Designing a nanobody against a bacterial peroxiredoxin

A glutamate sits on a surface loop of a bacterial peroxiredoxin, an enzyme that breaks down peroxides. Together with a neighboring helix and a patch of tyrosines and other acidic residues, it forms the site for the nanobody followed here. All structures and outcomes are computed, so each gain or loss in binding is a prediction and not a measurement.

The target sequence is: MSELKVHDRAPDFELIGHDGETYRLADYRGQPVVIMFYPMDFSAVCSEEHACMLDAMSQFNRLEAQVFGISVDHKAAHAAFVKQKGLTYPLLADFHPKGAVGRLYGVYLEDKGFHARWTFVIDPEGRVSYIQKNQISEVPEIDDLVEAVKESL

The starting nanobody is: QVQLVESGGGVVQTGDSLMLSCTVSGHTLSIVRVGWFRQTPRKQREFVAAINLYSGSTIYGNSVKGRFTVSRDNAKNMVYLRMNSLKPEDTAVYFCAVSKMLNPFADLERRYDYWGQGTQVTVSS

Predicted starting complex, target first:
Amino acid sequence: MSELKVHDRAPDFELIGHDGETYRLADYRGQPVVIMFYPMDFSAVCSEEHACMLDAMSQFNRLEAQVFGISVDHKAAHAAFVKQKGLTYPLLADFHPKGAVGRLYGVYLEDKGFHARWTFVIDPEGRVSYIQKNQISEVPEIDDLVEAVKESL
Amino acid sequence: QVQLVESGGGVVQTGDSLMLSCTVSGHTLSIVRVGWFRQTPRKQREFVAAINLYSGSTIYGNSVKGRFTVSRDNAKNMVYLRMNSLKPEDTAVYFCAVSKMLNPFADLERRYDYWGQGTQVTVSS
């Protein structure tokens, strides 16, 4: 299976968010998108990752960048996690079929049943412009994501 | 918990200018976008304008583009709608609304989380 690479068209998707709304990647043409795939809500590493992203949201908002978090959790778990952490961006449920969007992005780990911790920056034309591949135990480097968003403009 | 209060409405004549204010209070740190909508008795709410509080980027409805200007004063937690060259068709109740999230659908009511009670603008012939 060929791996998704920089300059590839980002696979489109339609997922339900923590708020019950439907989110379609294709609706975000004209602005950069940051997609944070992560293993699951409430784990220690995922909790720190989202806290770091929350702290950076003023920078992404200034750049007009849409941020999504995507895991295999049901929307109800996402809603509880958003409330607990005070998150200001949508968490999307790649719940059923389990990991279907993660498989399109090459991040679903079949032997573990959840997503790898990979983050994609999608340019305003809908193409992948940056990929940060982190180990499961590694919190993403947010400053690099902010810079990648700037470079995608 | 966010509260919105519109002010500055009133009765004016065709061709006049008027400035509306939206005061935003409460948990304002999570607010990203402020939008203005208007309602007449015979129509659905119409999108007027919106502003991203972080970038200052603005979006306008077609019927007001070139005549209306939305602006912000983040230090005072206020957003303004300056309405120039007013027409009788601009007569409506004007509402401000806020969104906690940035999204491409600034003109959709359901994307706004909190709404003010509205202020009446009446433009006489």

Residues are numbered sequentially along each chain, without an antibody numbering scheme. Of the nanobody's binding loops, CDR1 and CDR2 start out near the target's N61, with CDR2 also meeting that glutamate, E64. CDR3 spreads from E64 toward the target's Y28, Y89 and E21. Each design is made from, and compared with, the best one so far, called the template.

What happens when the binder takes V32->F, S57->G and F105->S together? V32 in CDR1 rests against the target's N61, S57 in CDR2 grazes E64, and F105 in CDR3 lies against D27. Predicted affinity is far lower, and the changes are dropped. No reliable binding pose emerges. Crowding at position 32, a looser backbone at 57 or the missing ring at 105 could each contribute, but their effects cannot be separated.

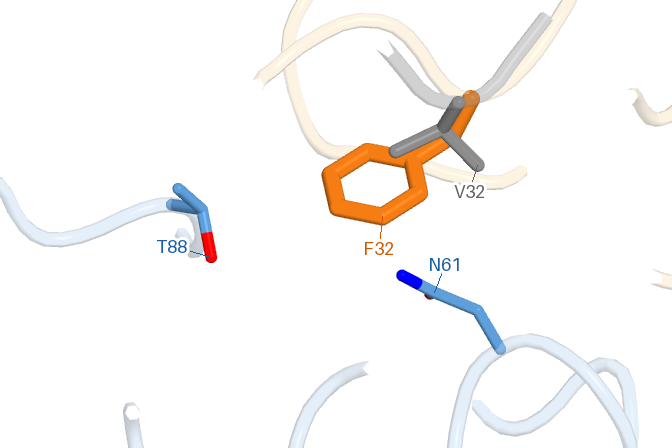
The V32->F change beside the target's N61 and T88, with the old side chain in gray, the new one in orange and target residues in blue. Only one of the repeated predictions is pictured each time, with dashes for its possible hydrogen bonds; the discussion ignores those that don't recur across predictions.

How does S55->H fare on its own? This CDR2 serine sits against the target's R62 and E64 and hydrogen bonds to the glutamate. The change is expected to reduce affinity sharply, so the serine stays. The nanobody can no longer be placed with confidence, perhaps because a histidine ring cannot fit where a small hydroxyl reaches E64.

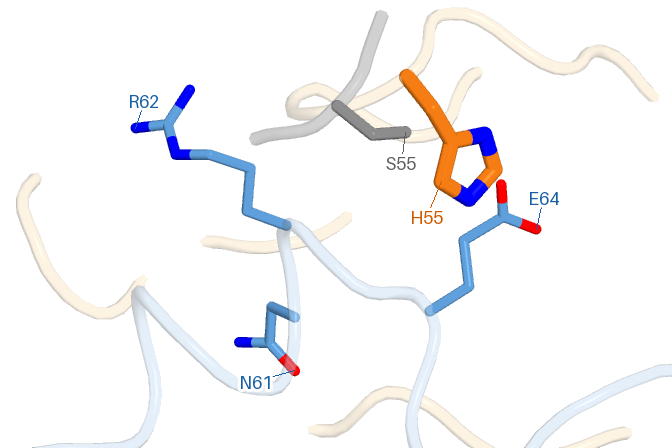
The S55->H change with the target's N61, R62 and E64.

What about P104->K in CDR3, where the proline leans on the target's Y28? Predicted binding is improved, and this design becomes the template. The lysine keeps the contact with Y28 and also lies against the target's D27. Its long hydrocarbon stem can plausibly stand in for the proline ring, while its positive charge may suit the acidic neighbor.

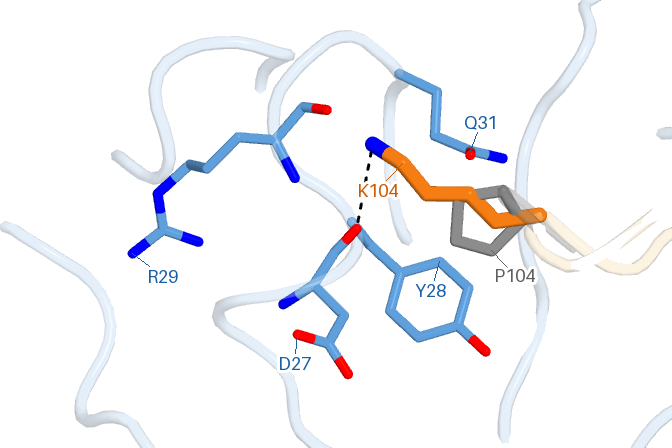
The P104->K change with the target's D27, Y28, R29 and Q31.

Does S57->R make a difference, given that this binder serine only brushes the target's E64? Predicted binding is essentially unchanged, and the template keeps its serine. The arginine does make fuller contact with E64. Any benefit may be offset by the cost of restraining a long, flexible side chain and taking water away from it.

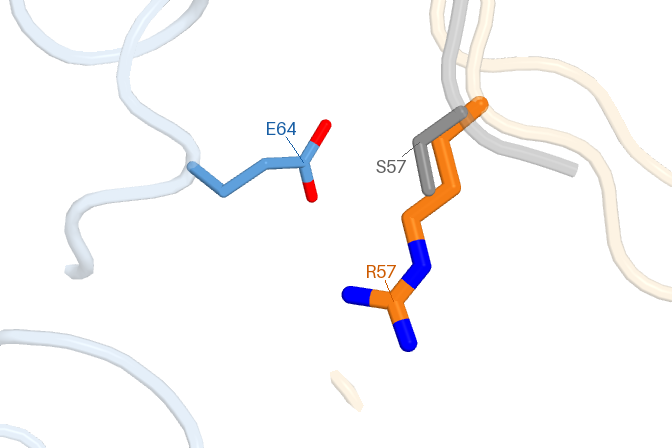
The S57->R change beside the target's E64.

What follows from N52->Y? This CDR2 asparagine hydrogen bonds to the target's E64 and to the backbone of its N61. The design is predicted to bind much worse and is set aside, with no trustworthy pose to inspect. Hydrogen bonds depend closely on distance and angle, and a long tyrosine probably cannot reproduce those of a compact amide.

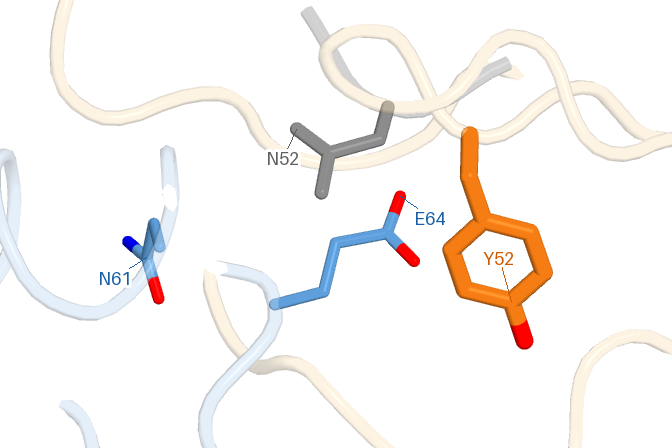
The N52->Y change with the target's N61 and E64.

What if S57->R returns alongside I31->V and R33->Q? In CDR1, I31 has no lasting contact with the target, while R33, like S57, only skims E64. Predicted affinity is higher, and all three changes enter the template. R57 settles against E64, whereas V31 and Q33 make no steady contact. Elsewhere, the binder's K104 gains a hydrogen bond to the target's Q31, and the binder's R111 loses one to the target's Y23. Since S57->R alone is neutral, at least one CDR1 change seems to matter, perhaps by adjusting the loops or by working with R57. The contacts do not settle which.

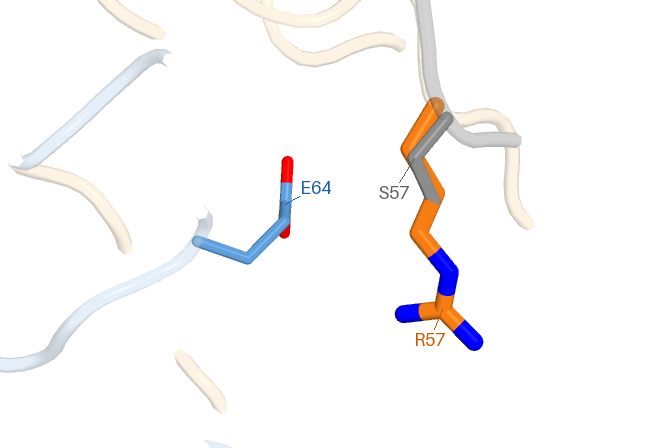
The S57->R change, made here in combination, beside the target's E64.

How does the interface respond to R110->Y? This CDR3 arginine lies along the target's E21 and forms a salt bridge with it. The change is predicted to be harmful and is not kept. Tyrosine still touches E21 but has no charge to pair with it. The binder's R111 also loses its contact and salt bridge with E21, though it regains the hydrogen bond to the target's Y23. Lost charge pairing is the likely cost.

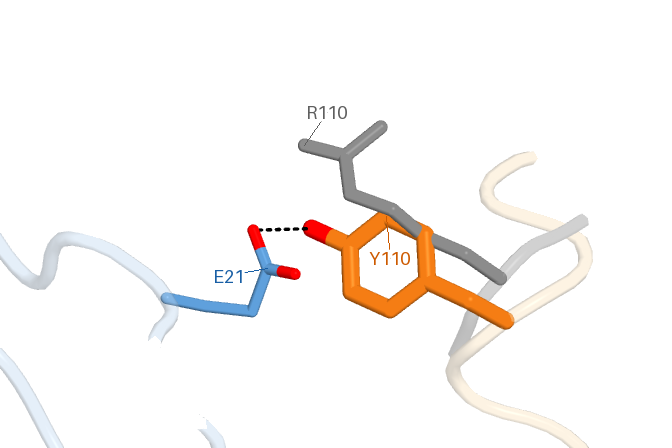
The R110->Y change beside the target's E21.

And what of R110->N, which puts a small polar residue in place of that same salt-bridging arginine? Predicted binding is reduced, so the arginine remains. The asparagine hydrogen bonds to the target's E21, but the binder's R111 loses its salt bridge there, and K104 loses its hydrogen bond to the target's Q31. Both neutral replacements suggest that touching E21 is not enough and that positive charge matters.

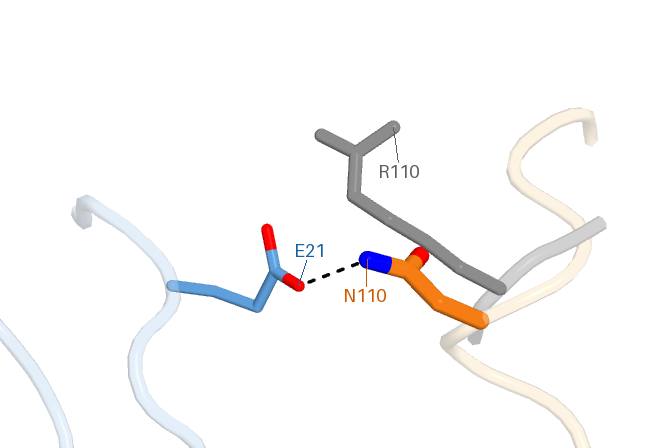
The R110->N change beside the target's E21.

What does M101->F do? This CDR3 methionine nestles among the target's H18, T88, Y89 and P90. Predicted affinity is lower, and the template keeps methionine. Phenylalanine touches the same residues, so the contacts alone do not explain the result. A flexible chain may simply follow this surface more closely than a rigid, flat ring.

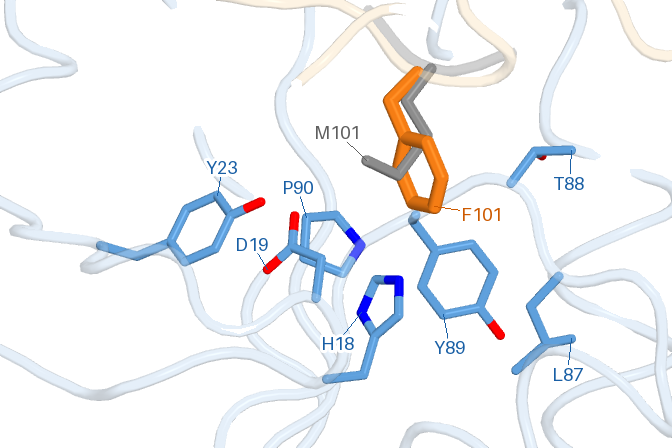
The M101->F change with target residues including H18, T88, Y89 and P90.

What happens if K104->P restores the original proline? In the current template, the lysine rests on the target's Y28 and hydrogen bonds to Q31 and the backbone of R29. The reversal is expected to reduce affinity, and lysine is retained. Proline still meets Y28 but cannot donate those hydrogen bonds, and the binder's R111 loses its salt bridge to the target's E21. This agrees with the earlier swap and suggests that lysine's reach and charged tip are useful here.

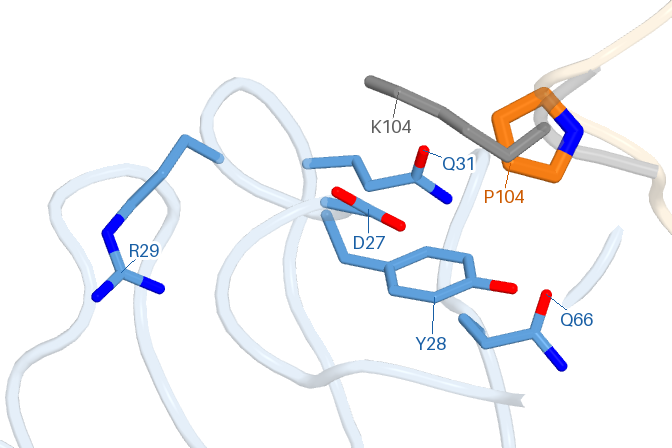
The K104->P change with target residues including D27, Y28, R29 and Q31.

How do L102->F, F105->Y and R110->E fare together in CDR3? L102 touches the target's E64, F105 touches D27, and R110 pairs with E21. Predicted binding is greatly reduced, no convincing pose is found, and none of the changes is kept. A glutamate facing E21 should be repelled, which fits the other results at position 110. Still, the larger side chains at 102 and 105 could share the blame.

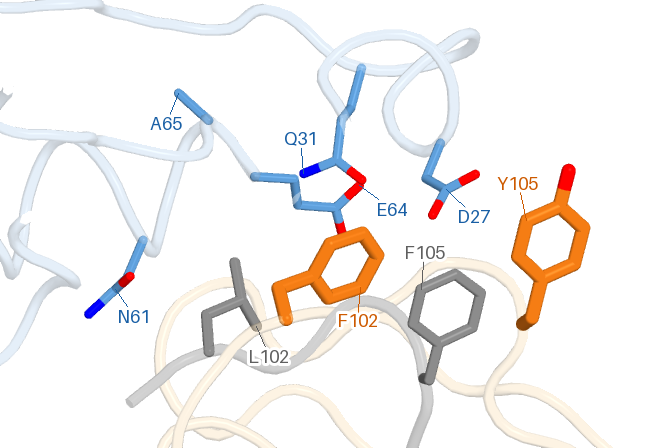
The L102->F and F105->Y changes with target residues including D27, Q31 and E64.

What about another CDR3 set, M101->L, L102->Y and R111->Y? M101 sits in the patch around the target's Y89, L102 meets E64, and R111 forms a salt bridge with E21. This design is predicted to bind far worse, leaving the template as it is. Its placement on the target is uncertain. Branching at 101, bulk at 102 and lost charge at 111 are all possible causes, and none is tested alone.

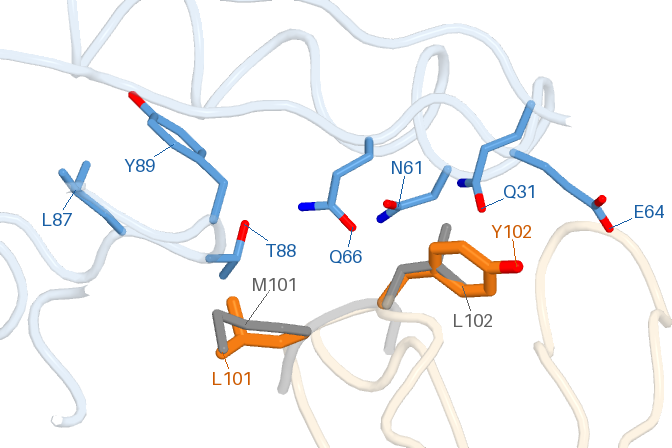
The M101->L and L102->Y changes with target residues including E64, Q66, T88 and Y89.

What comes of S55->D, at the binder serine that touches the target's R62 and hydrogen bonds to E64? The change is predicted to be very harmful and is discarded. There is no dependable pose, but chemistry offers a possible reason: although aspartate might attract R62, it replaces a hydrogen bond donor with a negative charge beside E64. Taken with the histidine result, this suggests a tight spot suited to a small hydroxyl.

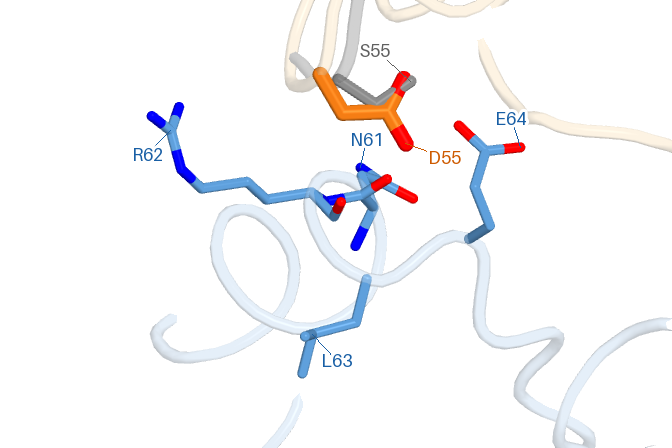
The S55->D change, laid onto the earlier design's pose, with the target's N61, R62, L63 and E64.

Does S30->Y matter, at a CDR1 serine with no steady hold on the target? It is expected to enhance affinity, and the tyrosine joins the template. The new ring lies against the target's T88. It probably spans a gap that serine is too short to cross, extending the interface without giving up an existing contact.

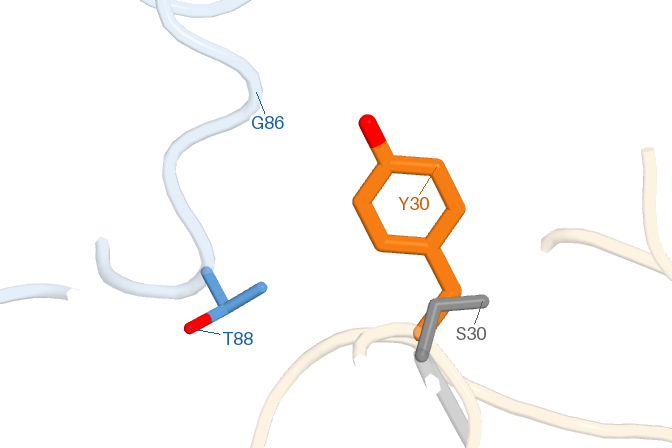
The S30->Y change with the target's G86 and T88.

What is the effect of F105->T, where the binder's ring lies against the target's D27? Predicted affinity is lower, so phenylalanine stays. Threonine makes no lasting contact with the target, and a regained hydrogen bond from the binder's R111 to the target's Y23 does not appear to compensate. The shorter side chain probably cannot reach D27, which may also apply to the serine tried here earlier.

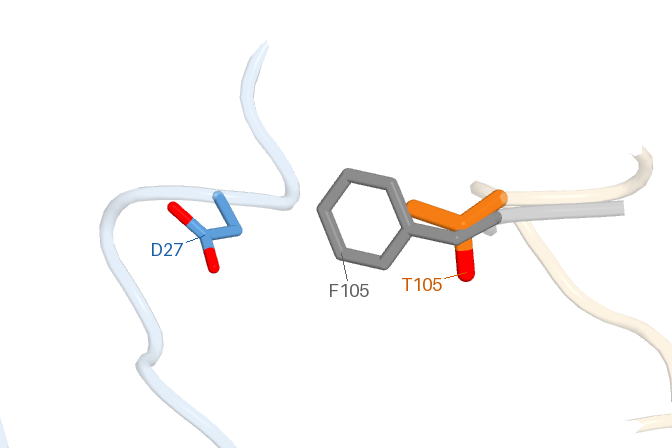
The F105->T change beside the target's D27.

How do Y30->W, S55->G and L102->M work in combination? The binder's Y30 rests on the target's T88, S55 touches R62 and hydrogen bonds to E64, and L102 also meets E64. Predicted binding is sharply reduced, with no well-defined pose, and the changes are rejected. Losing the hydroxyl at 55 would fit the other results at that position, but the changes at 30 and 102 may contribute too.

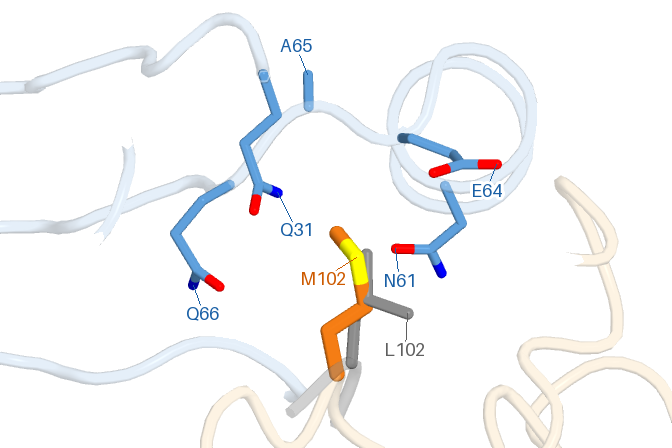
The L102->M change with target residues including N61, E64, A65 and Q66.

The best design overall carries S30->Y, I31->V, R33->Q, S57->R and P104->K. It is predicted to bind far better than the starting nanobody, and its modelled interface is a confident one, in which the binder's R57 also forms a salt bridge with the target's E64.

Its sequence is: QVQLVESGGGVVQTGDSLMLSCTVSGHTLYVVQVGWFRQTPRKQREFVAAINLYSGRTIYGNSVKGRFTVSRDNAKNMVYLRMNSLKPEDTAVYFCAVSKMLNKFADLERRYDYWGQGTQVTVSS

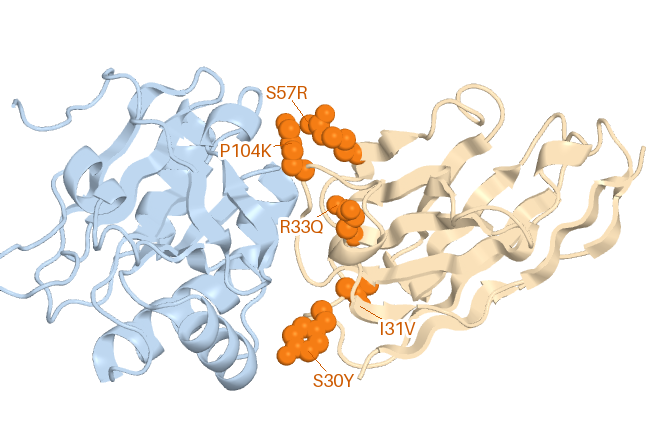
The whole final complex, with the target in pale blue, the binder in pale orange and the side chains that differ from the start as orange spheres.

Around the target's E64 and the adjoining helix, the predictions favor compact hydrogen bonding residues on the binder, namely N52 and S55. The binder's R57 and L102 also flank the glutamate, while Y54, which is never varied, covers the target's S58, N61 and R62. Near the other acidic residues they favor long, positive side chains: R110 and R111 facing the target's E21, and K104 reaching its Y28, Q31 and the backbone of D27. The remaining packing comes from a flexible M101 against the target's H18, T88, Y89 and P90, and from the rings of F105 against D27 and Y30 against T88.

The predictions argue most strongly against bulk at binder positions 52 and 55, or an acid at 55. They also disfavor removing the positive charge at 110, or placing phenylalanine at 101, proline at 104 or a short side chain at 105. Replacements at 102 and 111 appear only in combinations with much lower predicted affinity, so keeping leucine and arginine there is the cautious choice.